A binder for this site on the DUF7227 domain-containing protein has to satisfy several kinds of chemistry at once. Arginines and lysines make much of the surface positive, yet between them lie small nonpolar patches, exposed backbone and an acidic side chain. The problem is to cover the nonpolar parts without depriving the polar groups of partners.

The target sequence is: MSIFWGKVDRGEVGGNFDTFVKEVEQLPRRQMWRYAQAGDLPGEGDSIDREQMTRLAKANRGRPVIAFTHKPATVENIETLRQARDLGFSVNLSANNVGHADELVKHGLNVVVVLPTEYAREKEETNTEYRARLNSLPKHTPDGNRIAVCPATYTETNCLQCGACAKSGDRSAIIGFPAHGTKKKQVSQMATASG

The starting design, a helical minibinder of 91 residues, is: MSLDEKMLEKMKSYLSLMKEVAAKAKEGEKDEYKELIEELYEVQFEMMKDFMDYLIENEDPDLELRNKIFDLKEEIIKEFEEAMKYIEENQ

A model of the two together, with the target as the first chain:
């Protein structure tokens, strides 16, 4: 319990940034956790602080992290995020729709997207029925990029047990989170936080 | 072998491995728990990496086999959770 993702995810690791970085270093290696600090990634306004992001990425080495950002894809931000990715801290760029996702994937970083409601589970659907229906829906964006619906929407697994958003390195698919109507609170929370 | 059949065999191997690590956690001393937790997370992380690759690569799955693969994934995660709970309760 004491080293489980819930404590880190809820800001129990919080405090000033130096203290937070030290707490991340104390996590067991390979322990998955979610970055959920208020204000998005370290930095001011629309800018990611490269030195603080690099310190965080180094402290986190060997640990899968689920992280999202809405910070704009400026040249400087993208360079900072690529450097963090090369250190093993892969931040997902949050897209509002599949067209936006097609723009963001061009930066070579992992992307997540909020999907239209037809991707959401219907109240009476079993997991088996839902998975079959998802298989009949479009699996690619207009530009041909692969979409994988978050497994937490059609299994009994939550996102931190799943780990799909914590993949370090280049993920070849955009992870999709269906807009409201899902039975998974964590999926809805992630979609709300991203959007 | 199809992508579905290959993944099914991988999931069986991951289940066996997770049970092995979980058994070590139940026999371990408290000073071994950090390493054992890391081993448990390692198995889950590697399984999930392969599972996501499978979902991405397999656009036309055999749905019966895919359901079995999902069942194994849930069983592997259950083994993980039980081991983590045991460690937490004995720290």

The binder meets the target with its second and third helices and the loop between them. Each variant is built on the baseline, the best design so far, and compared with it. All structures, gains, losses and ties described here are computational estimates, not measurements.

The first variant carries N67→L in helix 3, where the asparagine hydrogen-bonds to target R131. The predicted effect on binding is negative, and the baseline stands. The variant cannot be placed reliably on the target, so its contacts are unknown. A leucine side chain cannot accept a hydrogen bond, however, and probably leaves the arginine short of a partner.

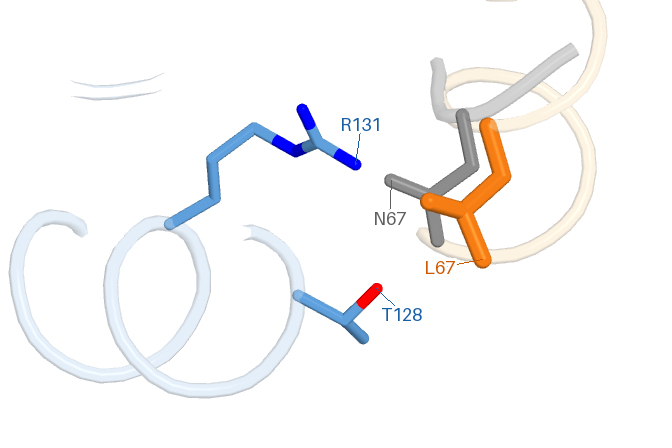
N67→L is shown near target T128 and R131, with the old side chain in gray, the new one in orange and target residues in blue. Here and below, any dashes link polar atoms that lie close in one sampled model; the text follows the consensus of the predictions, so the two can differ.

The next variant combines Y41→Q in helix 2 with L63→R in helix 3. The tyrosine rests against target R30 and Q31, and the leucine against target N135. Given these mutations, the binder is expected to bind worse, so neither is kept. No dependable model of the complex emerges. Losing a broad aromatic surface could be responsible, as could adding positive charge near target R131.

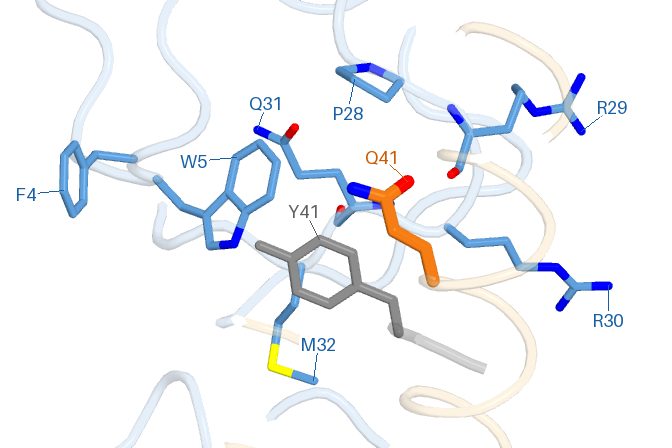
Y41→Q is shown with target P28, R29, R30, Q31 and their neighbours.

E42→W and L55→I in helix 2 come together with F70→L in helix 3. The glutamate forms a salt bridge with target R30, the leucine grazes target P151 and Y154, and the phenylalanine lies against target R131 and Y154. Predicted affinity goes down, and the baseline is unchanged. The binding geometry is uncertain; removal of the acid or the phenyl ring is a plausible cause, but the effects cannot be separated.

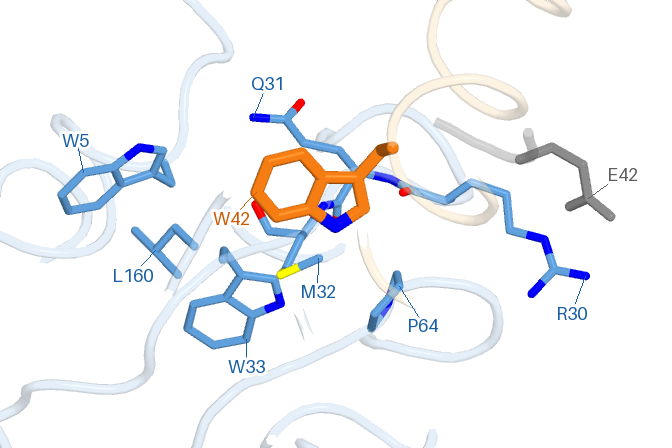
E42→W is overlaid on the earlier design's pose, near target residues including R30, Q31, M32 and P64.

The binder is next altered by E38→Q, D53→E and L63→G. In helix 2, E38 touches target P28 and R29 and hydrogen-bonds to the latter's backbone, while D53 pairs with target K167; binder L63 contacts target N135. The modelled grip loosens, and the mutations are dropped. With no trustworthy placement, one can only suggest causes: a lost charge, a longer salt-bridge partner, or a glycine that destabilizes helix 3.

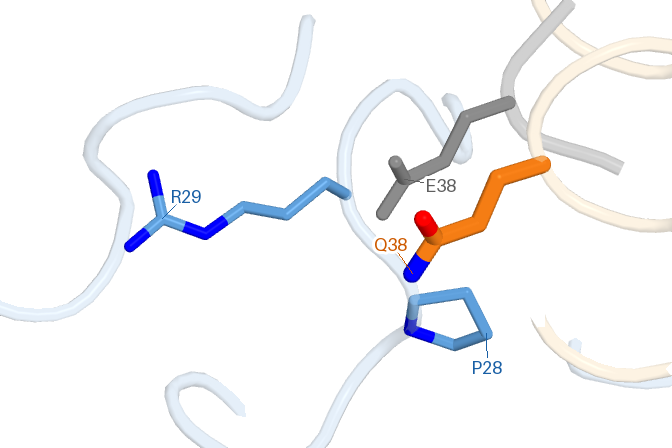
E38→Q is shown beside target P28 and R29.

Another variant joins L55→V, R66→Q and E74→K. Binder L55 only brushes target P151 and Y154, while R66 and E74, in helix 3, hydrogen-bond to the backbones of target R131 and E156, respectively. Set against the baseline, its predicted affinity comes out far ahead, and all three mutations are carried forward.

The backbone of V55 now hydrogen-bonds to target R146, and Q66 to target R131, whereas K74 finds no lasting partner. Binder E59 also reaches target K139, and binder L63 meets target R131 through packing and a backbone hydrogen bond. Relief of like-charge repulsion is a reasonable inference, since an arginine has been removed from beside an arginine and a glutamate from beside a glutamate. No single mutation can take the credit.

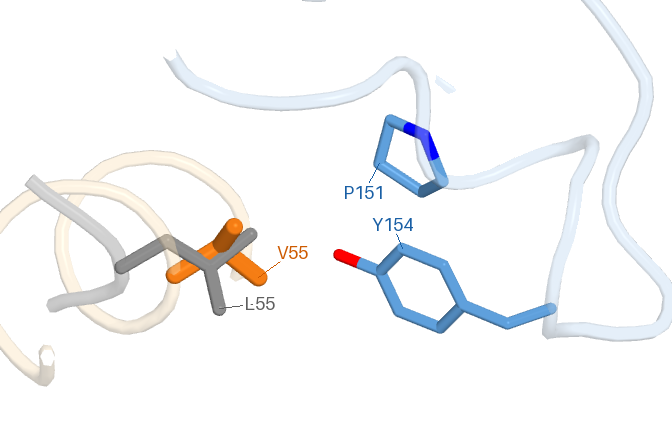
L55→V is shown with target P151 and Y154.

On this baseline, I37→S is paired with K74→E. The isoleucine, in helix 2, sits against target P28, and the lysine has no persistent contact. Computed binding deteriorates sharply, so both residues stay as they were. S37 no longer engages the target, E74 lies against target E156, and the recent E59 contact with target K139 and L63 hydrogen bond to target R131 disappear. Uncovering the proline and bringing acids together may both contribute.

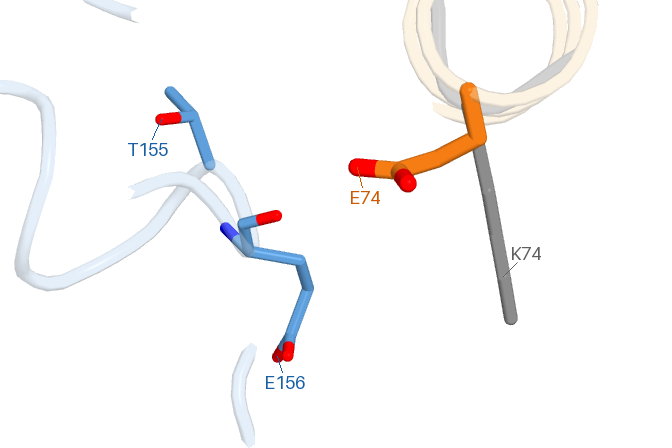
K74→E is shown next to target T155 and E156.

I77→L changes a helix 3 residue that leans on target Q161. The predicted outlook for binding is negative, and isoleucine is retained. Leucine still touches target Q161, although binder I56 loses its contact with target A173 elsewhere. The local contacts do not explain the result; the different branching may subtly change how the helices sit.

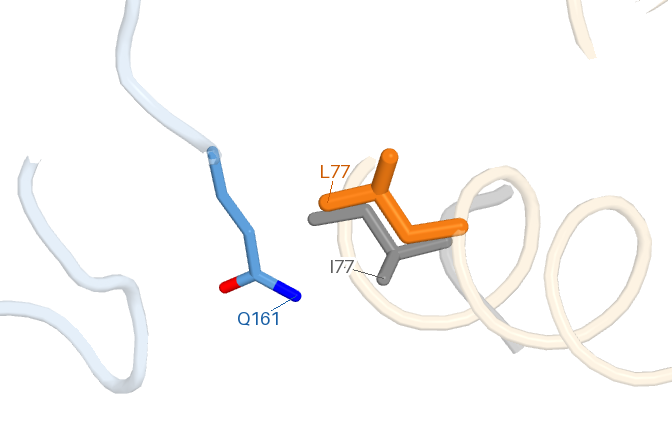
I77→L is shown beside target Q161.

The following variant changes helix 3 with L63→N, K73→T and E81→Q. L63 contacts target R131 and A132, with a backbone hydrogen bond to the arginine; K73 hydrogen-bonds to target T157, and E81 to target Q161. With these mutations the binder is predicted to bind worse, and the baseline holds.

N63 and T73 disengage, Q81 only skims target Q161, and the binder shifts on the target. Binder Q44 gains a hydrogen bond to the backbone of target Q161 and binder I77 meets target T157, but binder E59 loses its contact with target K139 and its packing and salt bridge with target R146. The new contacts apparently fail to repay these widespread losses.

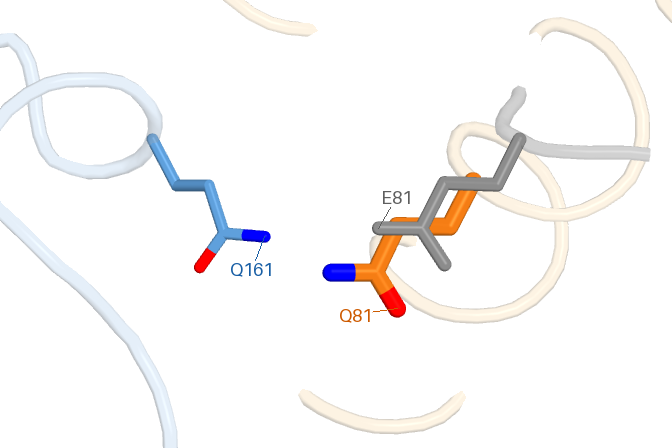
E81→Q is shown with target Q161.

M48→S replaces a helix 2 methionine that lies across target Q161 and C162. Predicted affinity goes up, and this variant becomes the baseline. The serine hydrogen-bonds to the backbone of target Q161. Because the mutation comes alone, the gain belongs to it: a small hydroxyl group seems to suit this exposed backbone better than a long nonpolar chain.

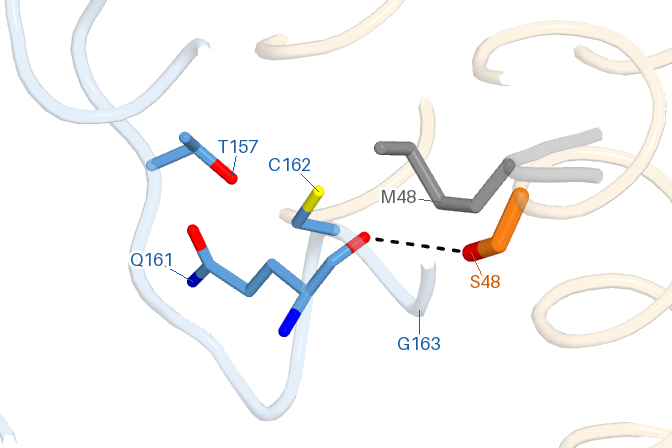
M48→S is shown among target T157, Q161, C162 and G163.

The binder is then altered by K49→G and K73→L. K49, in helix 2, has no regular partner, while K73 hydrogen-bonds to target T157 and the backbone of target Q161. The modelled grip tightens, and both mutations join the baseline.

L73 settles against target T157, and binder S48 adds a hydrogen bond to the backbone of target C162. Meanwhile binder E38 gives up its contact with target P28 and its hydrogen bond to target R29, and binder L63 its hydrogen bond to target R131. Leucine may be cheaper to bury than lysine, and shedding positive charge may help against this basic surface, but neither mutation is tested alone.

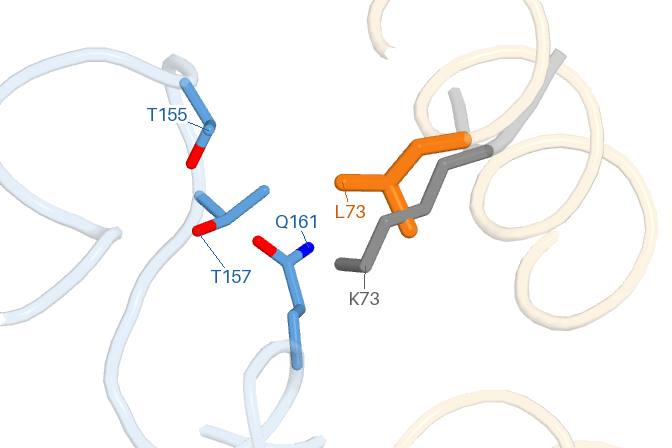
K73→L is shown with target T155, T157 and Q161.

F45→Y adds a hydroxyl to a helix 2 ring that contacts target M32 and P64. The variant's computed affinity comes out about even with the baseline, which keeps phenylalanine. Tyrosine stays on target P64 and trades target M32 for R30. Binder M52 picks up target I175, while binder S48 loses its hydrogen bond to target Q161, so the changes may roughly cancel.

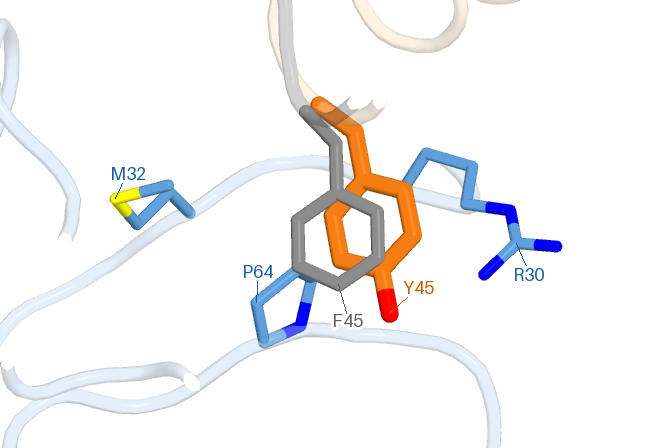
F45→Y is shown near target R30, M32 and P64.

K26→R lies in helix 1, where the lysine makes no sustained contact with the target. Predicted binding remains comparable, and the mutation is not adopted. Arginine also stays out of the interface, although binder M52 again reaches target I175. Keeping the same charge at a remote position probably changes little that the target can sense.

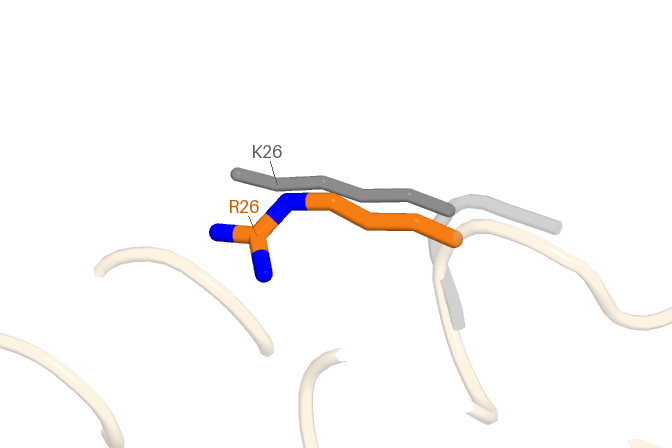
K26→R is shown with no target residue near enough to draw.

P61→N affects the binder's connecting loop, where proline rests on target N135. The computed outlook for binding is negative, so proline stays. Asparagine makes only glancing contact there, while binder F45 and M52 gain contacts with target R30 and I175, respectively. Proline likely supplies both a compact packing surface and a restraint on the loop's shape.

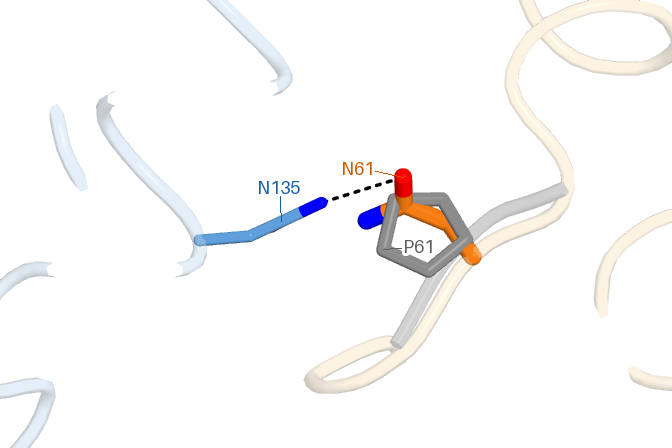
P61→N is shown beside target N135.

F45→Y returns alongside N67→D and K68→Q. F45 contacts target M32 and P64, N67 hydrogen-bonds to target R131, and K68, in helix 3, has no stable partner. Given this set, the binder is expected to bind much as before, and the baseline is kept.

Y45 retains target P64, D67 forms a salt bridge with target R131, and Q68 remains unengaged. Binder S48 and F51 gain contacts with target G163 and C162, respectively, but S48 loses its hydrogen bond to target Q161 and binder L73 leaves target T157. Taken with N67→L, this suggests that position 67 needs a partner for arginine, though not necessarily a charged one.

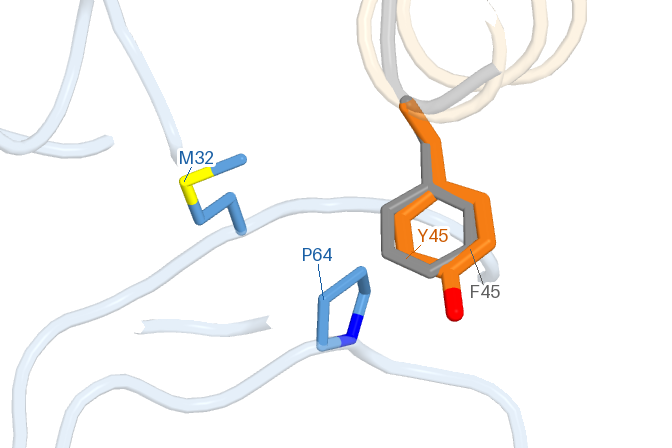
F45→Y is shown with target M32 and P64.

E42→W is now combined with L63→D. In the baseline, E42 lies against target R30 and L63 against target A132. Predicted affinity goes down steeply, and neither mutation is kept. Tryptophan still contacts target R30, while aspartate hardly reaches target R131. Binder F45 and I77 gain contacts with target K167 and T157, respectively, but the salt bridge from binder D53 to target K167 breaks. Added bulk at position 42, lost nonpolar contact at position 63, or both could be responsible.

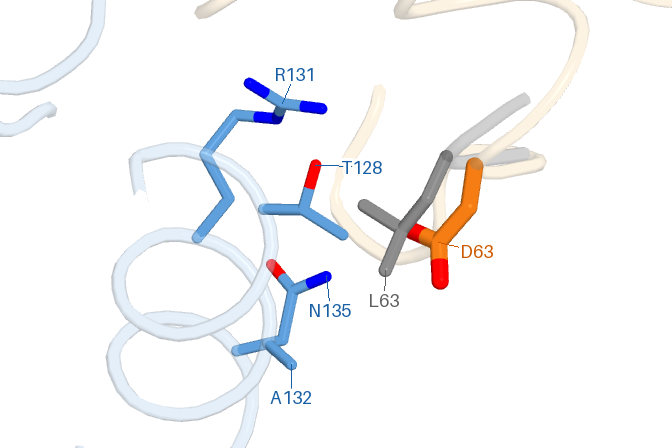
L63→D is shown among target T128, R131, A132 and N135.

The best design overall carries M48→S, K49→G, L55→V, R66→Q, K73→L and E74→K. It is predicted to bind far better than the starting design, and its interface is modelled with confidence.

Its sequence is: MSLDEKMLEKMKSYLSLMKEVAAKAKEGEKDEYKELIEELYEVQFEMSGDFMDYVIENEDPDLELQNKIFDLLKEIIKEFEEAMKYIEENQ

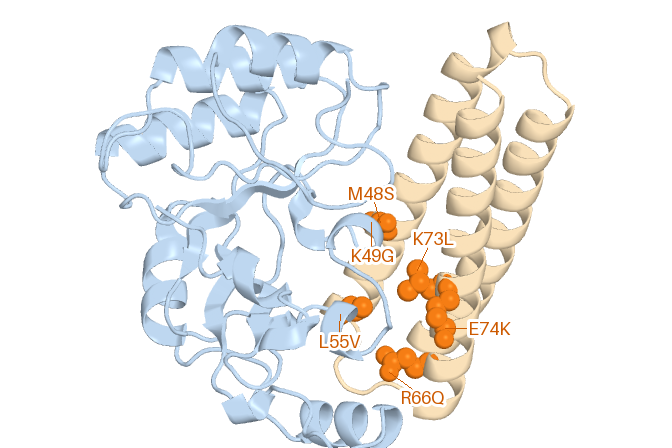
The whole final complex is shown with the target in pale blue, the binder in pale orange and the side chains that differ from the start as orange spheres.

Along binder helix 2, the predictions favor nonpolar and aromatic side chains over the target's prolines: I37 and Y41 at target P28, phenylalanine or tyrosine at position 45 by target P64, and F51, M52 and V55 around target P151. Position 48 does better with a small hydrogen-bonding side chain facing the backbone of target Q161 and C162. The best design also keeps acids opposite bases, with binder D53 at target K167 and binder E59 at target R146, and a proline at position 61 in the loop.

Along helix 3, the predictions favor polar partners for target R131 at binder positions 66 and 67, flanked by nonpolar L63, F70, L73 and I77, with E81 hydrogen-bonding to target Q161. Lysine is the favored choice at position 74 and forms a salt bridge with target E156 in the final model, although its contribution is never isolated.

The clearest changes to avoid, each predicted to weaken binding alone, are leucine at binder position 67 or 77 and asparagine at position 61. Replacing binder L63 or putting tryptophan at position 42 also accompanies a predicted loss whenever it is tried, though always together with other mutations.